The target, a pentatricopeptide repeat-containing protein from Salix: MVQKGVEMDCRSFVFTFKACEQFLGVLEGKSVHCVVWKMGFVYTLLVQNSLAHFYGMQGCLGLARQVFDEISERDIVSWTSMINGYSMHKWYDEAVKLFESMLMHSDVKPNEVTMIAVLSSCSQEGFEIGEDFSQVRKNKEYDS

The starting nanobody: EVQLVESGGGLVQAGGSLRLSCVASGITRLSSFMAWYRQPPGNERDWVATILIKSTYYADSVKGRFTVSRDNAKNTLYLQMNSLEPEDTATYYCWDYFRDIWGQGTLVTVSS

A model of the two together, with the target as the first chain:
């Protein structure tokens, strides 16, 4: 019997989902997606980042990208998760294109995790990349 | 020390062409995010063009006339400027996004 009056807030949902996502298949993930849509959580950044990460991890890159595209104000997790999803599943051209969009169309600065994914993708595609990784590390030292 | 040095500016008649160069020293490879800006006399710097890993972007005022490119073997960024207009008169600067450094500029003067 479903317990009435017990509502799961967005943060509780995300923690529960992250705790078990590695044991979920694509169909279970789509069911979770549907549930968060019905609960009205589907447009919160935490949920969107979690869903995009999940679909990316499963290799469902089209679904991951749809969720990513719906995010109104993307943060470093949004950008880096999607770029990593592309890179991990050998969609290197798309990883580089998304990184370029991050640079041109956002004020979100890449971090070291972002640059590792980009370096890997550029190496596989044969695109040259500068000393950007080491410069991102130096810039991080000045953020504190 | 990393330095950017622009060259190739000069006086040119309207309708003419110039190619600007920006040579980077103190590095082994150009940054993946390089741009050209220009500062008309008495005005602020305006964005002209950006070159990334795979893509290039241009201000509307120069689209179709200017082309940004790079030669990584020479650590050189280029700006090919065709169909120049008097409004293109400015000091042109290259910029390295990740290092946030600028060159000293090269003057382009386009006469009627």
């Amino acid at each position: 019997m479903v317990q009435k009056g017990v509502e799961m807030d967005c943060r509780s949902f995300v923690f529960t989902f992250k705790a078990c996502e590695q044991f979920l298949g694509v169909l279970e993930g789509k069911s979770v997606h549907c549930v968060v849509w019905k609960m009205g959580f589907v447009y919160t950044l935490l949920v969107q980042n979690s869903l995009a990460h999940f679909y990316g991890m499963q290799g469902c890159l089209g679904l991951a990208r749809q969720v990513f595209d719906e995010i109104s104000e993307r943060d470093i997790v949004s950008w880096t998760s999607m770029i990593n999803g592309y890179s991990m599943h050998k969609w290197y051209d798309e990883a580089v294109k998304l990184f370029e969009s991050m640079l041109m169309h956002s004020d979100v600065k890449p971090n070291e995790v972002t640059m590792i994914a980009v370096l890997s993708s550029c190496s596989q595609e044969g695109f040259e990349i500068g000393e950007d990784f080491s410069q991102v590390r130096k810039n991080k030292e000045y953020d504190s | 020390e990393v330095q950017l040095v622009e060259s190739g500016g000069g006086l040119v008649q309207a309708g003419g062409s110039l190619r600007l160069s920006c040579v980077a020293s103190g590095i082994t490879r150009l940054s993946s995010f390089m741009a050209w800006y220009r500062q008309p006399p008495g005005n602020e710097r305006d964005w002209v063009a950006t070159i990334l890993i795979k893509s290039t972007y241009y201000a509307d005022s120069v689209k179709g006339r200017f082309t940004v490119s790079r030669d990584n073997a020479k650590n050189t960024l280029y700006l090919q400027m065709n169909s120049l207009e008097p409004e293109d008169t400015a000091t042109y600067y290259c910029w390295d996004y990740f290092r946030d450094i600028w060159g000293q500029g090269t003057l382009v003067t386009v006469s009627s």

The site was a largely helical surface, where the target's nonpolar V96, F99, L103, M104 and F127 lay among acidic residues such as D93, E100, E131 and D132. The nanobody's CDR1 hydrogen-bonded around E131 and D132, its CDR2 covered the nonpolar patch and bonded to E100, and its CDR3 reached L103, Q135 and V136.

All structures and outcomes here came from computation, and no affinity was measured. Residues are numbered sequentially along each chain, not by an antibody scheme. Each trial mutated the nanobody and was compared with the parent, the best design up to that point.

The first trial, K54→R in CDR2, improved predicted binding. The lysine had formed a salt bridge with the target's D93 and rested against V96, K97 and F127. Arginine gave up K97, kept the rest and added a salt bridge to E125, probably because its broad guanidinium group could span neighbouring carboxylates. This design became the parent.

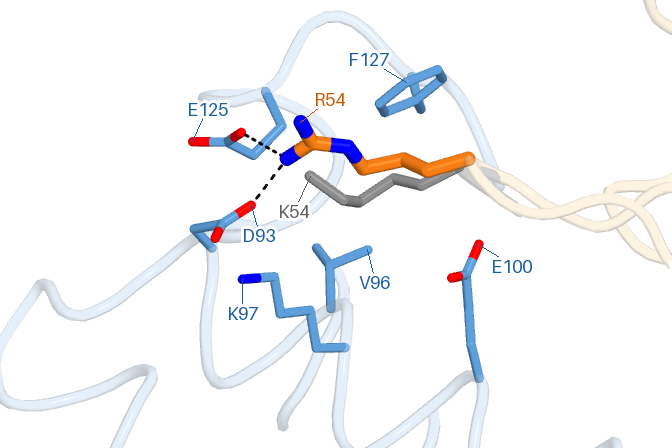
K54→R beside the target's D93, E125 and F127, with the old side chain in gray, the new one in orange and target residues in blue. In every panel, a dashed line is a polar contact in that particular model; the discussion ignores those that don't recur across predictions.

Y97→I in CDR3 had a strongly negative predicted effect. The tyrosine had leaned on the target's L103, whereas isoleucine found no lasting contact, and some polar bonds elsewhere were lost or rearranged. The shorter, branched side chain apparently could not reach as the ring had. The parent stayed.

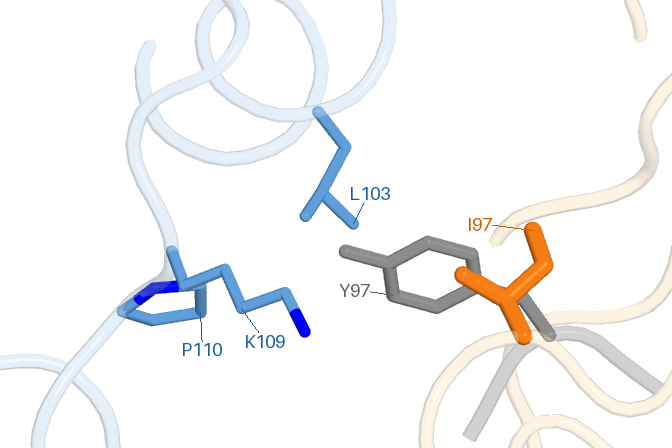
Y97→I with the target's L103, K109 and P110.

The next trial paired R29→G with S32→L in CDR1, and predicted affinity fell sharply. In the parent, R29 had touched the target's E128 and bonded to E131 through its backbone, while S32 had hydrogen-bonded to D132. The variant could not be placed reliably on the target and was dropped. Glycine may have loosened the loop, or leucine may have crowded it, but the trial could not separate the two.

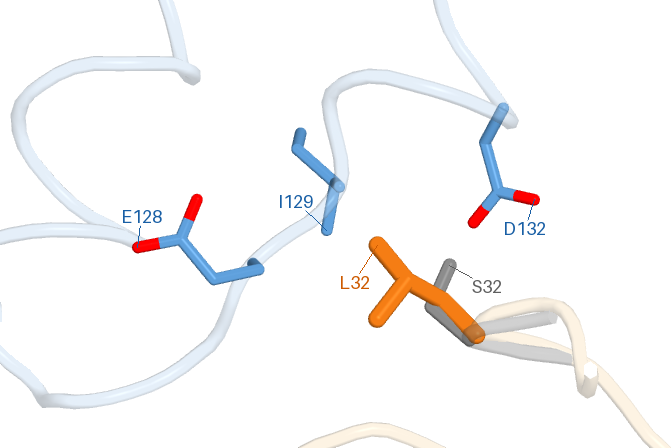
S32→L, overlaid on the parent's pose, near the target's E128, I129 and D132.

With R54→N, predicted binding was much weaker, and no trustworthy model of the complex emerged. Asparagine is short, polar and neutral, so it presumably offered neither arginine's salt bridges to the target's D93 and E125 nor its nonpolar contact with V96 and F127. Arginine was retained.

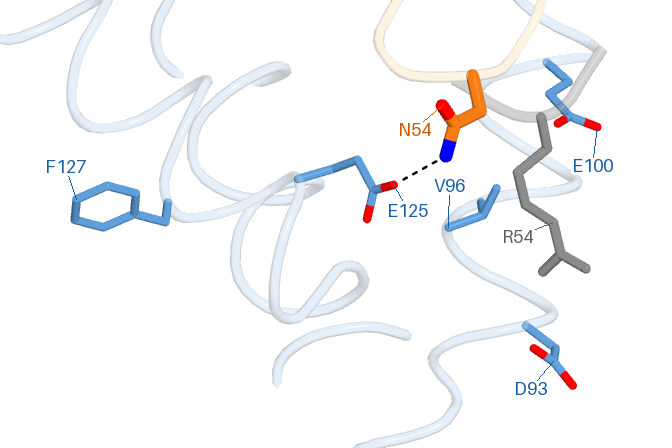
R54→N among the target's D93, V96, E125 and F127.

F98→N in CDR3 was predicted to diminish binding greatly. The phenylalanine had nestled among the target's P110, M115, D132 and V136, with its backbone bonded to N139. The variant's position on the target was uncertain, but a small amide would likely fill this mostly nonpolar hollow poorly. The mutation was discarded.

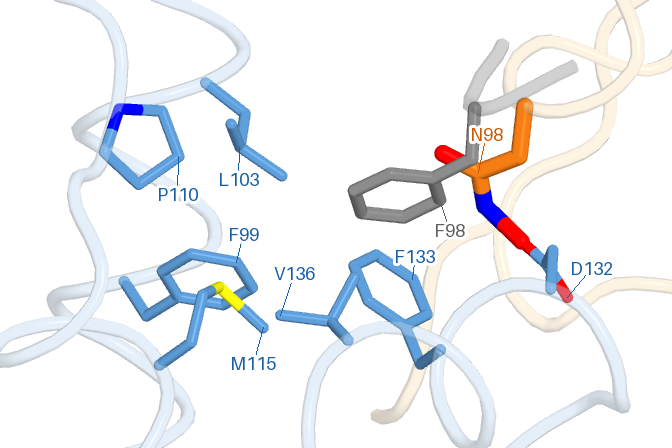
F98→N facing the target's P110, M115, D132 and V136.

After Y97→L, predicted binding was heavily reduced, and the parent again stood. The tyrosine's contact with the target's L103 could not be compared with leucine's, because the modelled arrangement was too uncertain. Together with the isoleucine result, this suggested that hydrophobicity alone was insufficient here, and that tyrosine's length, flat ring or hydroxyl mattered.

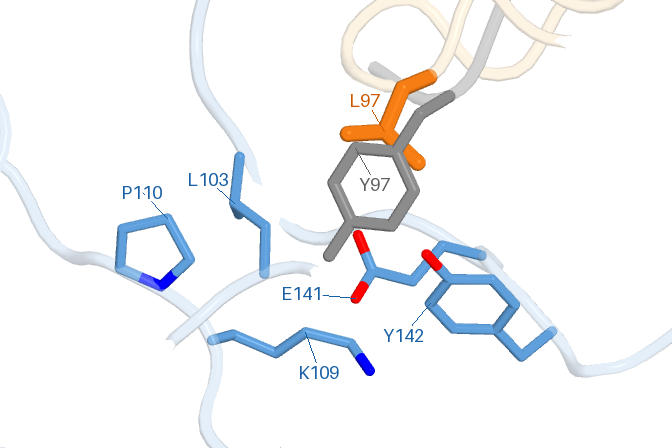
Y97→L near the target's L103, K109 and P110.

I53→M in CDR2 was predicted to boost binding. Isoleucine had sat against the target's V96, F99 and F127. Methionine let go of V96, kept both phenylalanines and the backbone hydrogen bond to E100, and gained side-chain contact with E100 and C122. Its longer, flexible chain seemed to reach further into the pocket, and it joined R54 in the new parent.

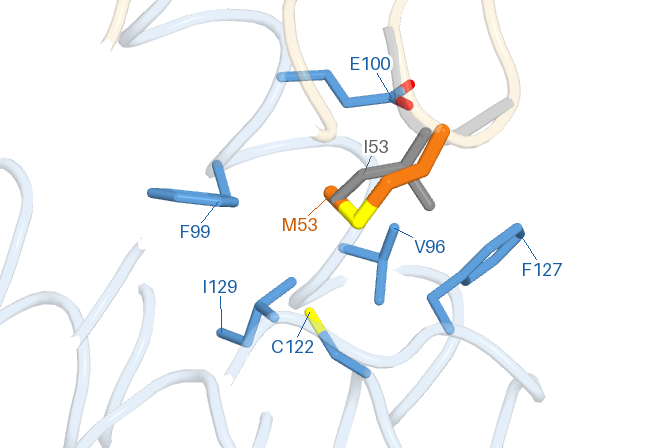
I53→M among the target's V96, F99, E100, C122 and F127.

F33→Y in CDR1 left predicted binding essentially unchanged. Either ring lay against the target's L103, and the added hydroxyl found no partner. Elsewhere the nanobody's R54 gained contacts while its R29 and R99 lost some, with no evident net benefit. Phenylalanine was kept.

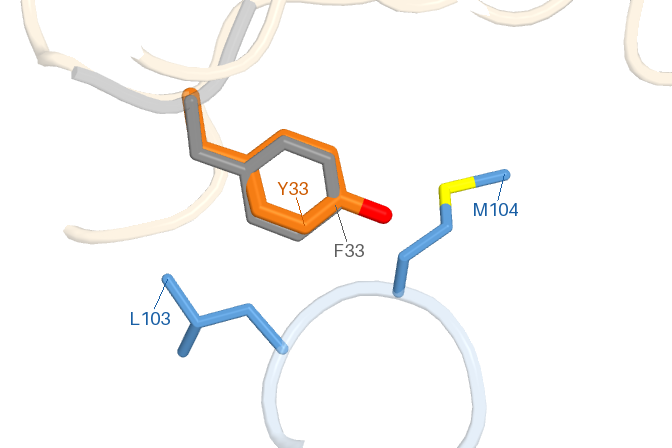
F33→Y beside the target's L103 and M104.

When S32→V in CDR1 was combined with Y57→D in CDR2, predicted affinity rose. Valine gave up serine's side-chain hydrogen bond to the target's D132, kept the backbone bond and gained nonpolar contact with I129. Aspartate still touched M104 but lost tyrosine's contact with H105. The nanobody's D96 also came near the target's D132, a potentially repulsive pairing. The I129 contact was a plausible source of the gain, but neither mutation was tested alone, so neither could take the credit. Both were carried forward.

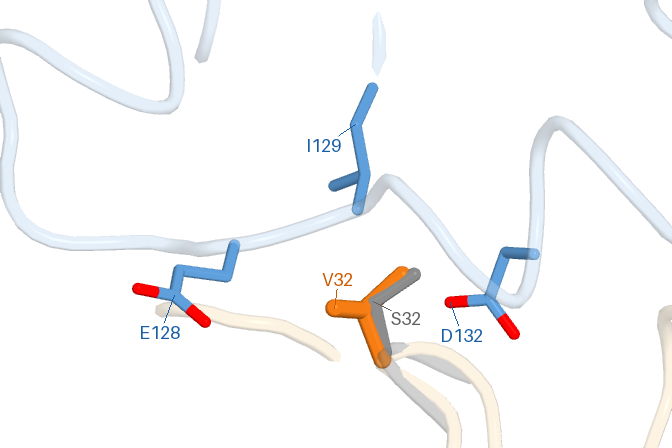
S32→V with the target's E128, I129 and D132.

The reversion M53→I had a negative predicted effect. In this parent, methionine touched the target's V96 as well as F99, E100, C122 and F127. Isoleucine lost side-chain contact with E100 and C122, and the neighbouring R54 no longer rested against E125. Methionine, now favored in two backgrounds, stayed, and its extra reach remained the likely explanation.

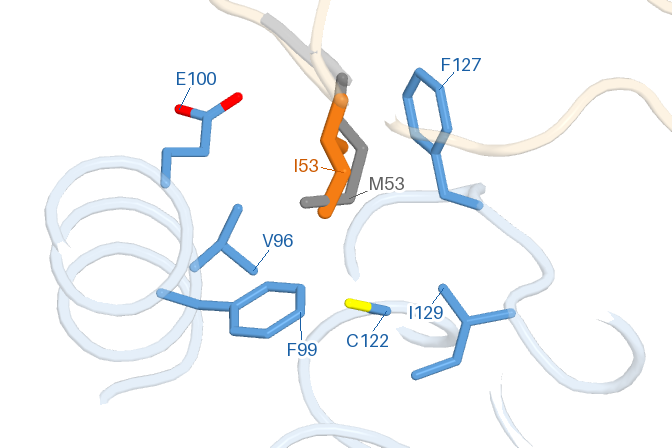
M53→I with the target's F99, E100, C122 and F127.

Making F98→S and R99→N together in CDR3 gave far weaker predicted binding, with no dependable placement of the nanobody. The pair removed the ring that had lain against the target's P110, M115 and V136, along with an arginine that had formed a salt bridge to D132 and touched Q135. The earlier F98→N result suggested that losing the ring could have been enough, leaving the arginine's own importance unresolved. Neither mutation was adopted.

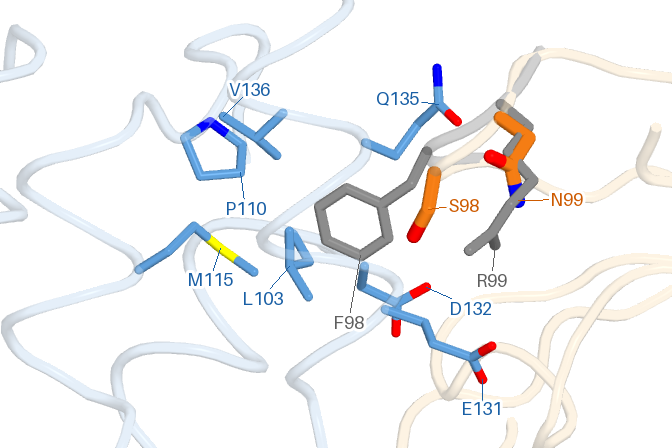
F98→S and R99→N, overlaid on the parent's pose, near the target's P110, M115, D132, Q135 and V136.

Predicted affinity held about level with R29→H in CDR1. Like arginine, histidine touched the target's E128 and bonded to E131 through its backbone. A full positive charge therefore seemed dispensable here, despite the acidic surroundings. The parent was not replaced.

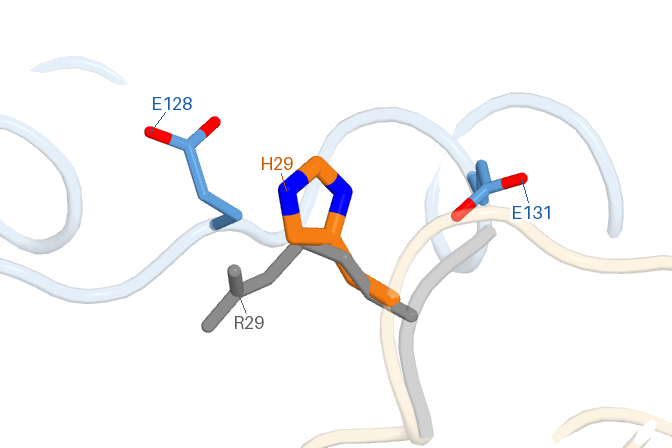
R29→H beside the target's E128 and E131.

For S31→V, also in CDR1, the predicted effect was severely negative, and the variant had no convincing modelled position. The serine had hydrogen-bonded to the target's D132. Valine lacks a hydroxyl and would put methyl groups beside that carboxylate, a likely reason for the loss. Serine remained.

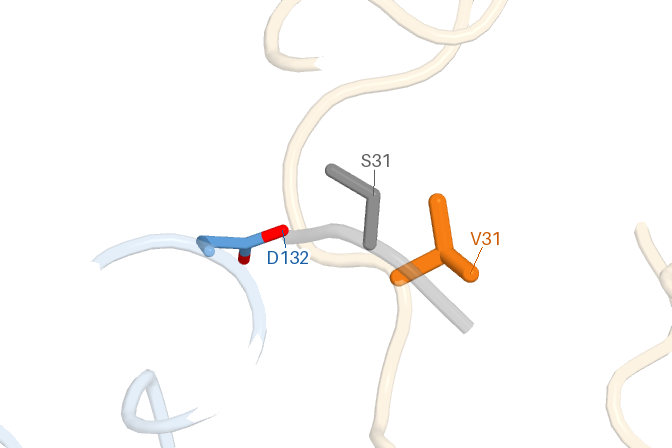
S31→V, overlaid on the parent's pose, next to the target's D132.

R54→I made little difference to predicted binding, so arginine was kept. Isoleucine lost the salt bridges to the target's D93 and E125, but held on to F127 and the backbone bond to E100, and settled against V96 and E100. Nonpolar contact apparently made up for the missing charge. This fitted the asparagine result, since that side chain supplied neither.

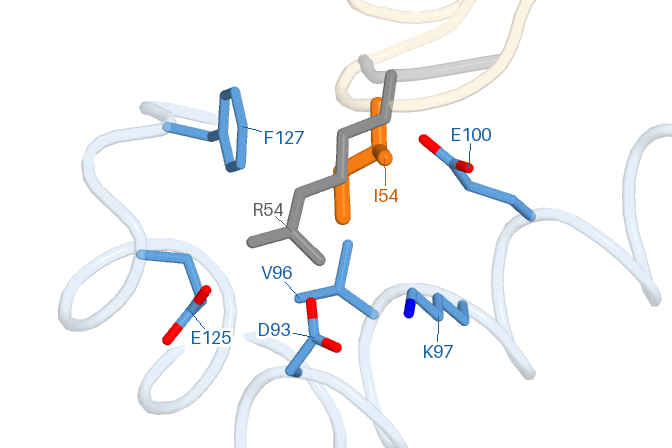
R54→I among the target's D93, V96, E100, E125 and F127.

With L52→V in CDR2, predicted binding was about the same. The smaller side chain still met the target's E100, L103 and M104. Nearby, the nanobody's M53 and S55 lost their backbone bonds to E100 while R54 gained a salt bridge to it, changes that may have offset each other. Leucine stayed.

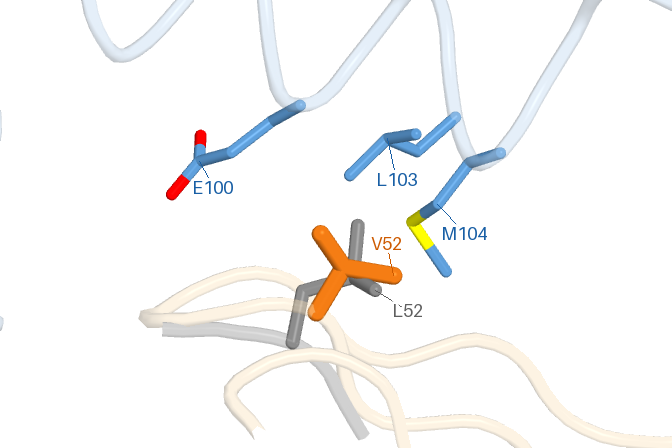
L52→V against the target's E100, L103 and M104.

The best design overall carried S32→V, I53→M, K54→R and Y57→D. Its predicted binding was much stronger than the starting nanobody's, and its interface was modelled with confidence.

Its sequence: EVQLVESGGGLVQAGGSLRLSCVASGITRLSVFMAWYRQPPGNERDWVATILMRSTDYADSVKGRFTVSRDNAKNTLYLQMNSLEPEDTATYYCWDYFRDIWGQGTLVTVSS

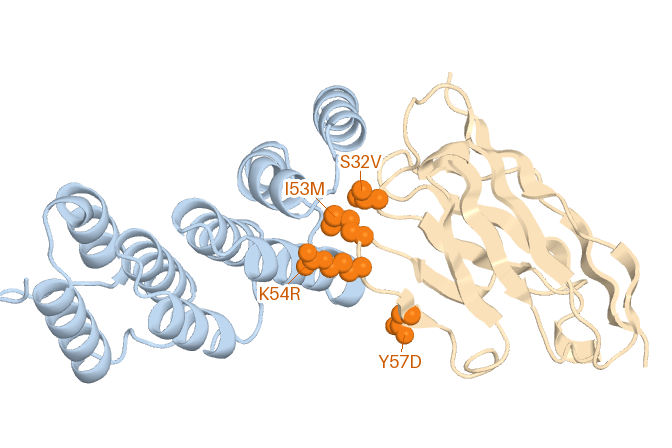
The final complex, with the target in pale blue, the nanobody in pale orange and the side chains that differ from the start as orange spheres.

Against this target, the predictions favored well-fitted nonpolar contacts bordered by hydrogen bonds to acidic residues. In the nanobody's CDR2, they preferred methionine at 53, reaching the target's F99, C122 and F127. At 54 they favored either arginine bridging to D93 and E125 or isoleucine covering V96 and F127. In CDR3, they favored tyrosine at 97 against the target's L103, and phenylalanine at 98 against P110, M115 and V136. In CDR1, they favored serine at 31 for its bond to the target's D132, while valine at 32 was supported only together with aspartate at 57.

Nanobody positions 29, 33 and 52 tolerated histidine, tyrosine and valine respectively. The predictions argued against branched aliphatic residues at 97, small polar residues at 98, asparagine at 54, valine at 31, and glycine at 29 combined with leucine at 32.